# Mutations in a nanobody designed against ribosomal protein uL22

The target is large ribosomal subunit protein uL22 from Planctomycetota.

Target sequence: MSFRAAHRYARISPRKVRPLADMIRGRFADEALDILRYQPHRGARMLEKVLRSALGNAQDPDQNPGQTIRVDRLVVVDARVDGGPMFKRMRPRARGMAFLIKKRTSHIHVALEDINEL

Starting nanobody, numbered sequentially along its chain: QVQLVESGGALVQPGGSLRLSCAASGRTFSELSMRWYRQAPGKEREWVAYIAWGTNRTLYEDSVKGRFTISRDDARNTVYLQMNSLKPEDTAVYYCAATSFSGEETYKYWGQGTQVTVSS

Predicted structure:
């Protein structure tokens, strides 16, 4: 059984998050949190939030009735970033000019599994 | 594709020691997280030990902690399970398994198993 979380429509380019996802794939969840804490980028904070949400799901008794989940045994088995829709934003300039800014989005996914389920 | 071959299974007396080996071929060994499982007759397969790729962090099932040690030798593409203070309850077929987490695809590989028997 895997414990999952996602942040869909995250306001960040996939190019900025995918390297971070690659760094944590295959790591223990606690090691993945430590890795992300040393990264200064906004994408690291976003991925960290998704990872913590997956950890919260793993510890939710409604999802795991009658079981004690060993958090130190959880491994990041999936960490992927899909491209989301792009949106356009107008930015005014001092000389009465405006120009278009393109903002990319991402769908950030994390899944955890107990080492026994690997 | 990865192939795993276990060896070192034997008959040993209680309190004895044995070292299992698992040789890997077909991929860069240092990218694999390696595991040992065991299956006793009439029981389900249970996890025994884990060694992570990269960090070489280890983790053990509670009943073997302190008695078994997993290690790896990347130069020989081999993972080991050193089993000390063996008990009759440790009698099982021991399986080596590997997981590749490189890239966005996860691949799992299993060996054929090696028999360990602990009896007087």
């Amino acid at each position: 059984m895997s414990f999952r979380a996602a942040h869909r429509y995250a306001r960040i380019s996939p190019r900025k998050v995918r390297p971070l996802a690659d760094m944590i794939r295959g790591r223990f969840a606690d090691e993945a949190l430590d890795i992300l804490r040393y990264q200064p980028h906004r994408g690291a904070r976003m991925l960290e939030k998704v990872l913590r949400s997956a950890l919260g799901n793993a510890q939710d008794p409604d999802q795991n009735p009658g079981q004690t989940i060993r958090v130190d045994r959880l491994v990041v088995v999936d960490a992927r970033v899909d491209g989301g829709p792009m949106f356009k934003r107008m930015r005014p300039r001092a000389r009465g000019m405006a120009f278009l800014i393109k903002k990319r989005t991402s769908h950030i996914h994390v899944a955890l599994e107990d080492i026994n389920e690997l | 594709q990865v192939q795993l071959v276990e060896s070192g299974g034997a008959l040993v007396q209680p309190g004895g020691s044995l070292r299992l080996s698992c040789a890997a071929s077909g991929r860069t060994f240092s990218e694999l997280s390696m595991r040992w499982y065991r299956q006793a007759p009439g029981k389900e397969r249970e996890w025994v030990a884990y060694i992570a790729w990269g960090t070489n962090r280890t983790l053990y099932e509670d009943s073997v902690k302190g008695r078994f040690t997993i290690s790896r030798d990347d130069a020989r593409n081999t993972v080991y399970l050193q089993m000390n203070s063996l008990k009759p309850e440790d009698t099982a077929v021991y399986y080596c398994a590997a997981t590749s987490f490189s890239g966005e695809e996860t691949y799992k590989y299993w060996g054929q198993g090696t028999q360990v028997t602990v009896s007087s």

All structures and binding outcomes here are computed predictions rather than measurements.

1. Next to the starting design, which is the first baseline, the R35H+W53Q+R57K mutant is predicted to bind worse. In the baseline, binder Arg35 rests against target Leu118 and Trp53 against target Arg27, while Arg57 contacts target Phe28 and forms salt bridges with target Asp30 and Glu31. The mutant cannot be placed reliably on the target, so no single mutation can be blamed, and the baseline stands.

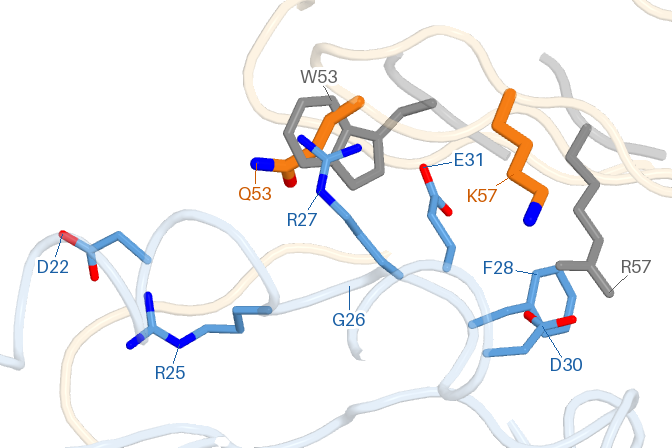
R57K and W53Q near target Arg27, Phe28, Asp30 and Glu31, with old side chains in gray, new ones in orange and target residues in blue. These views use one predicted model apiece and draw its polar contacts as dashes; the description keeps to bonds found in a majority of the models.

2. The Y50S+K108R form of the binder is expected to grip less tightly and is set aside. Binder Tyr50, in CDR2, ordinarily lies against target Phe28 and Ile115, and Lys108, in CDR3, against target Leu118. Serine may be too small to cover the first two, though the mutant's position is uncertain.

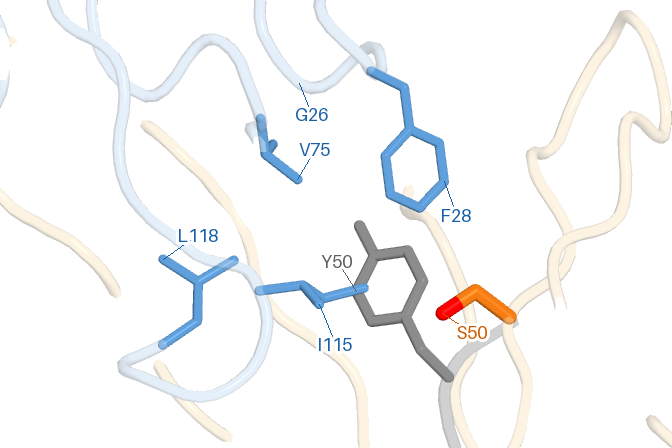
Y50S near target Phe28 and Ile115.

3. With R35F+Y50R+F101S, affinity is predicted to decrease, so the baseline is kept. Besides putting a charge where binder Tyr50 meets nonpolar side chains, this removes the CDR3 ring of Phe101, which spans target Arg25, Gly26, Val75 and Val77. Either change could be costly, but there is no dependable model of the new contacts.

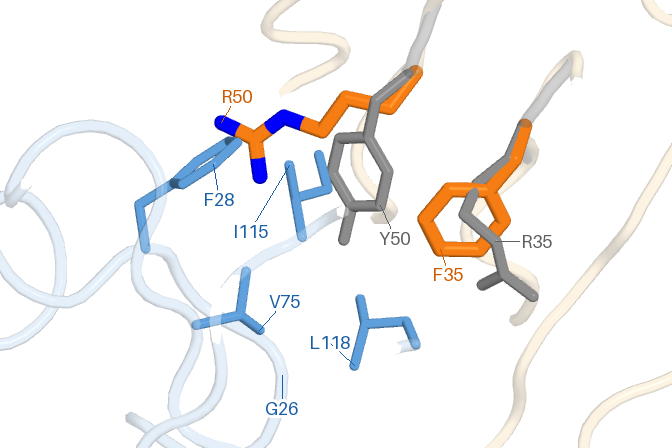
Y50R and R35F, laid onto the baseline's pose, near target Phe28, Ile115 and Leu118.

4. R35L+A52E+E104R renders the binder more potent in predicted binding and becomes the baseline. Binder Ala52 only grazes target Phe28, whereas Glu52 lies against target Arg27 and Phe28, forming a salt bridge with the first and a hydrogen bond to the backbone of the second. These contacts plausibly outweigh repulsion from nearby target Glu31, although the three mutations are not separated. Binder Leu35, in CDR1, just brushes target Ile115 and Leu118, and binder Arg104 makes no lasting contact. Elsewhere, binder Lys108 gains a hydrogen bond to the target's Leu118 backbone, and binder Leu59 loses touch with target Ile115.

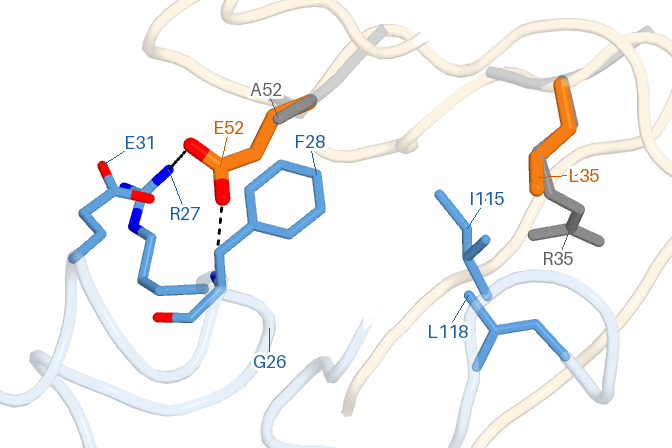
A52E and R35L near target Arg27, Phe28, Glu31, Ile115 and Leu118.

5. L35R+E52K+T106I is worth a look, because it severely impairs predicted binding. Binder Lys52 brings a positive charge to the position that pairs with target Arg27, which could turn attraction into repulsion. Isoleucine also lacks the hydroxyl of binder Thr106, a neighbor of target Val77. No trustworthy pose emerges to test these ideas, and the mutant is dropped.

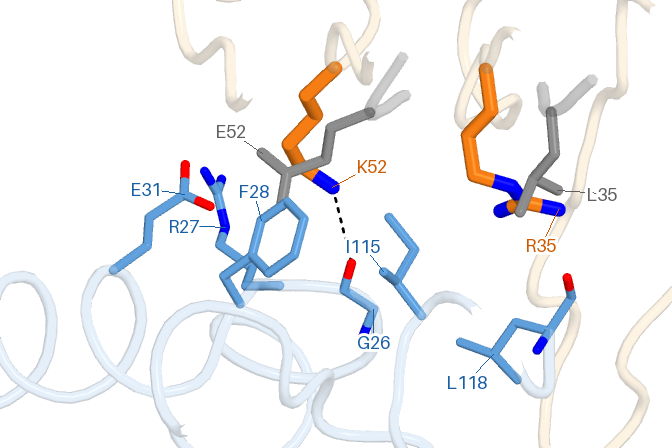
E52K and L35R near target Arg27, Glu31 and Leu118.

6. W53F versus the baseline: stronger predicted binding. Binder Phe53 keeps both the contact with target Arg27 and the backbone hydrogen bond to it, and also settles against target Gly26. The smaller ring appears to fit this loop better, perhaps because glycine allows a close approach. This mutant is the new baseline.

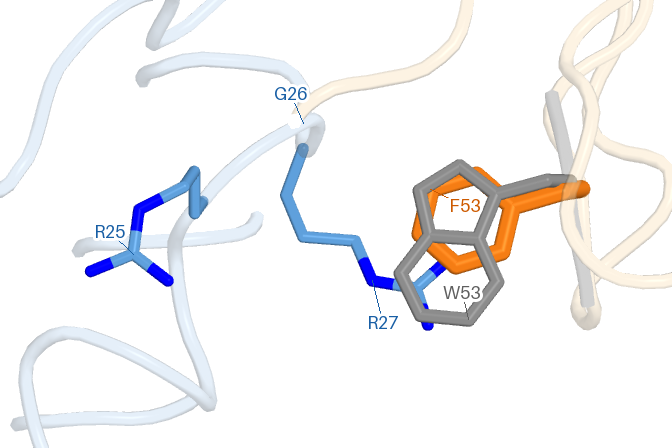
W53F beside target Arg25, Gly26 and Arg27.

7. Next to the baseline, the Y50I+F53Q+F101Y mutant is predicted to bind worse and is not kept. Binder Ile50 still reaches target Phe28 and Ile115, but Gln53 retains only its backbone hydrogen bond to target Arg27, and Tyr101 no longer meets target Val75. Binder Glu52 and Arg57 also lose some of their hold on target Arg27 and Phe28, suggesting a general loosening around CDR2.

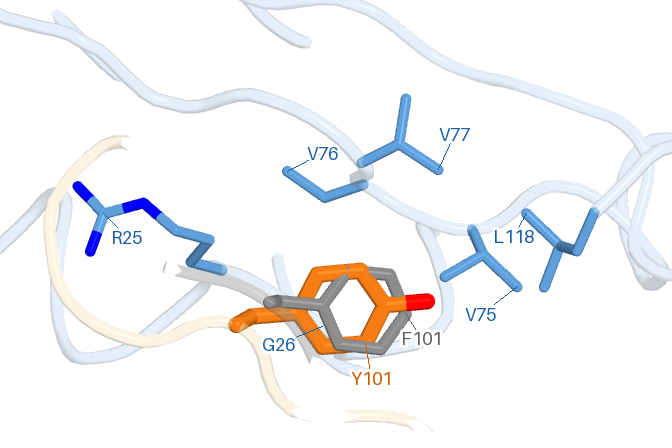
F101Y near target Arg25, Gly26, Val75 and Val77.

8. The R57W+F101Q form is expected to grip far less tightly, leaving the baseline in place. Tryptophan cannot reproduce the salt bridge from binder Arg57 to target Asp30, and glutamine is a polar substitute for the ring covering target Val75 and Val77. Both losses may matter, but the mutant's binding geometry is unresolved.

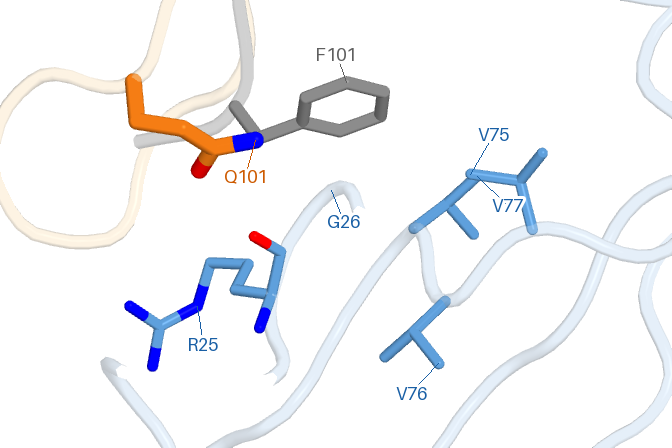
F101Q near target Arg25, Gly26, Val75 and Val77.

9. With E52Q+T106G, affinity is predicted to fall sharply, and neither mutation is retained. Binder Gln52 still contacts target Arg27 and hydrogen-bonds to it and to the target's Gly26 backbone, but the salt bridge is gone. Binder Phe53 no longer packs against that arginine either. Glycine at binder position 106 gives up a light touch on target Val77 and may make CDR3 more flexible.

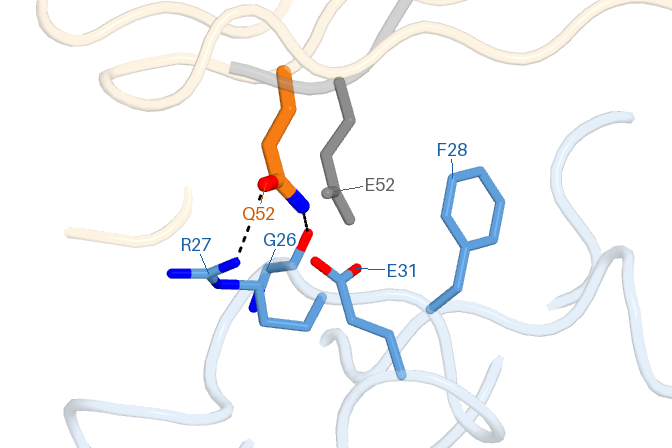
E52Q near target Gly26, Arg27 and Phe28.

10. E52A+F53G+N56G renders the binder much less potent in predicted binding and is discarded. Binder Ala52 and Gly53 have no steady hold on the target loop from Gly26 to Phe28, while binder position 56 has no steady contact before or after. New contacts elsewhere, including a hydrogen bond from binder Tyr50 to the target's Gly26 backbone, apparently fail to compensate.

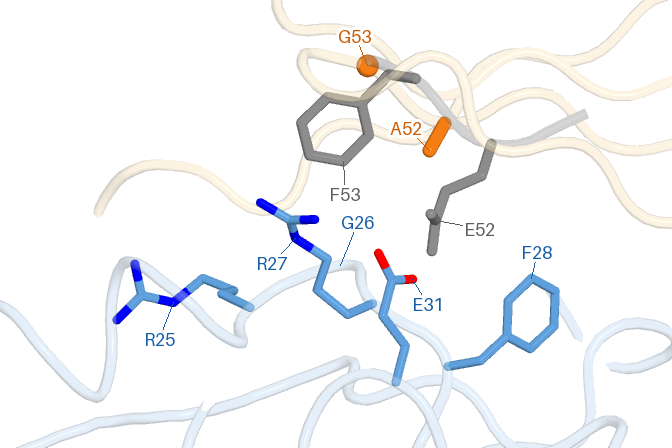
E52A and F53G near target Gly26, Arg27 and Phe28.

11. E52Q alone merits attention, because it impairs predicted binding. Glutamine is about the size of glutamate and hydrogen-bonds to target Arg27 and Glu31, yet it forfeits the salt bridge and the contacts with target Phe28. The charge thus seems worth keeping even near Glu31, and the baseline retains it. The larger loss in mutant 9 suggests that T106G adds a cost, at least alongside E52Q.

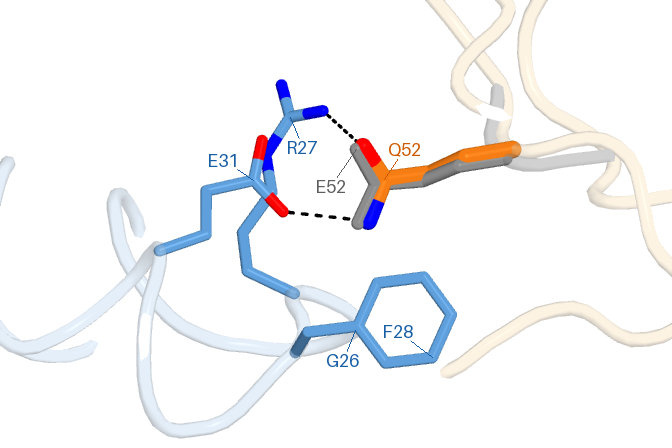
E52Q near target Arg27, Phe28 and Glu31.

12. R57I+L59F versus the baseline: about equivalent in predicted binding, so the baseline stays. Binder Ile57 loses target Phe28 and the salt bridge to target Asp30, merely skimming target Glu31. Binder Phe59 keeps target Phe28 and trades target Arg73 for Glu31. Other contacts shift too, with binder Trp47 moving from target Asn116 to Phe28, and the gains and losses may cancel.

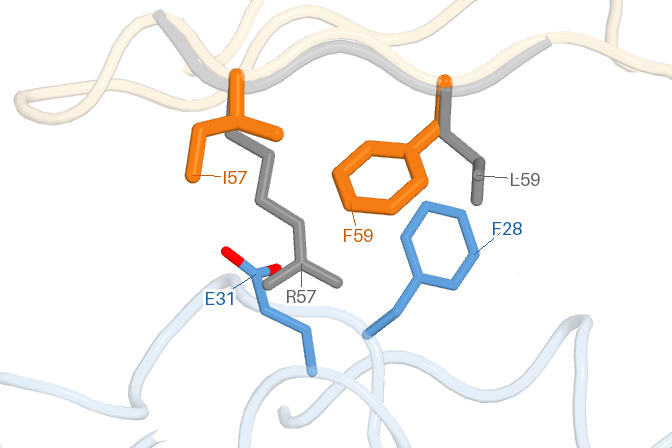
L59F and R57I near target Phe28 and Glu31, with the old binder laid onto the new pose.

13. Next to the baseline, the F53V mutant is predicted to bind far worse and is dropped. Binder Val53 loses the packing against target Gly26 and Arg27, and even the backbone hydrogen bond. Hydrophobicity alone seems insufficient, since a short, branched side chain probably cannot reach along this loop as a flat ring does.

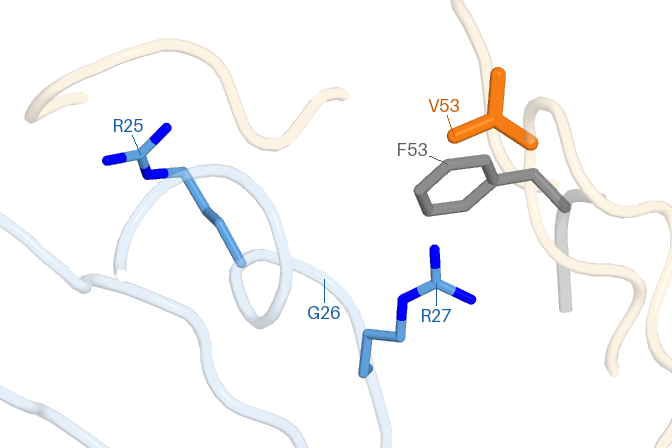
F53V beside target Arg25, Gly26 and Arg27.

14. The E52Q+F53G form is expected to grip less tightly and is not adopted. Binder Gln52 exchanges target Arg27 and Phe28 for a hydrogen bond to the target's Arg25 backbone, and binder Gly53 makes no persistent contact. The framework's contacts also change, with binder Arg45 bonding to the backbone of target Asn116. The contacts do not clearly explain why the loss is milder than with F53V.

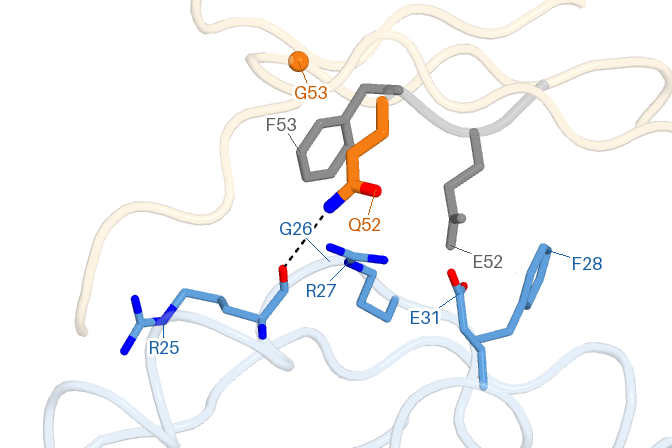
E52Q and F53G near target Arg25, Arg27 and Phe28.

15. With L59I+T99V, affinity is predicted to increase, and this mutant becomes the baseline. Binder Ile59 preserves leucine's contacts with target Phe28 and Arg73 and adds target Asp72, so its different branching may suit the space between these two loops. Binder Val99, like the threonine it replaces, has no stable contact with the target, but an indirect contribution through CDR3 cannot be excluded.

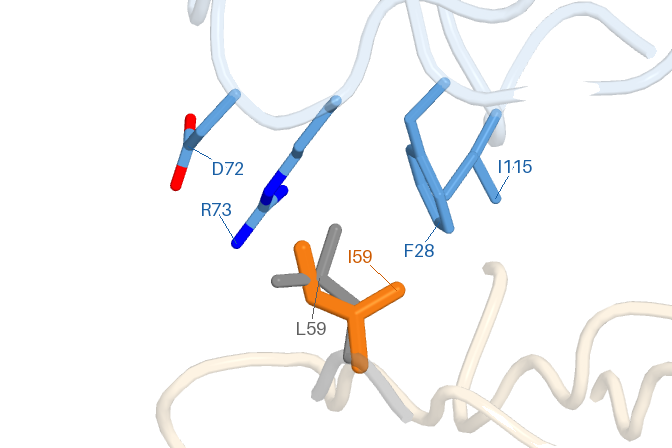
L59I near target Phe28, Asp72 and Arg73.

16. L35R+E52A, which restores two starting residues, renders the binder less potent in predicted binding. Binder Arg35 lies against target Leu118 and bonds to its backbone, while binder Lys108 loses its own bond there. Binder Ala52 gives up target Arg27 and scarcely reaches target Phe28. New polar contacts from binder Arg57 to target Glu31 and Asp72 do not appear to make up the difference, consistent with the value of Glu52 seen in mutant 11.

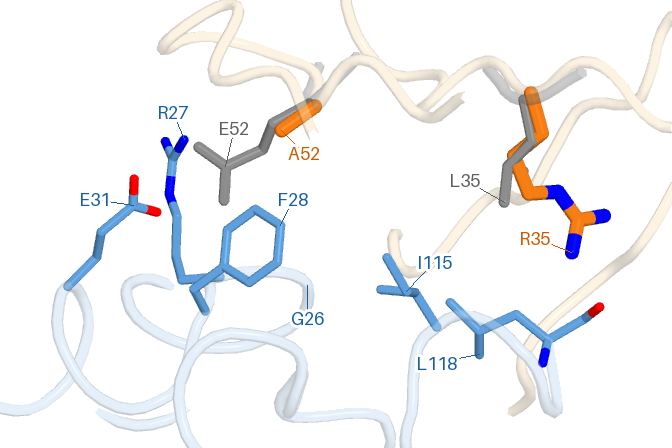
E52A and L35R near target Arg27, Phe28 and Leu118.

The best design is mutant 15, which carries R35L+A52E+W53F+L59I+T99V+E104R. Its interface is modeled with confidence, and it is predicted to bind far better than the starting nanobody.

Final sequence: QVQLVESGGALVQPGGSLRLSCAASGRTFSELSMLWYRQAPGKEREWVAYIEFGTNRTIYEDSVKGRFTISRDDARNTVYLQMNSLKPEDTAVYYCAAVSFSGRETYKYWGQGTQVTVSS

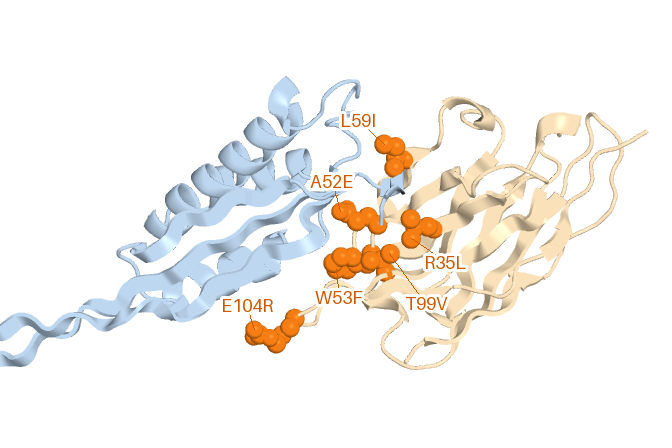
The final complex, with the target in pale blue, the binder in pale orange and side chains that differ from the start as orange spheres.

The predictions favor a binder whose CDR2 holds the target loop from Gly26 to Phe28. The clearest evidence, from single mutations, supports glutamate at binder position 52 to pair with target Arg27, and phenylalanine at 53 to lie against target Gly26 and Arg27. Combined mutations give less direct support to binder Tyr50 over target Phe28 and Ile115, binder Phe101 over target Val75 and Val77, binder Thr106 beside the target's Val77 backbone, and binder Ile59 together with Val99.

Unmutated framework residues also carry the modeled interface: binder Tyr37 and Trp47 engage the region of target Ile115 and Asn116, and binder Asp62 pairs with target Arg70 and Arg73. Binder Lys108 holds target Leu118, while the salt bridge from binder Arg57 to target Asp30 appears dispensable when Phe59 is present. The predictions disfavor removing or reversing the charge at binder position 52, replacing the ring at 53 with a small or polar residue and, less certainly, giving up the rings at 50 and 101.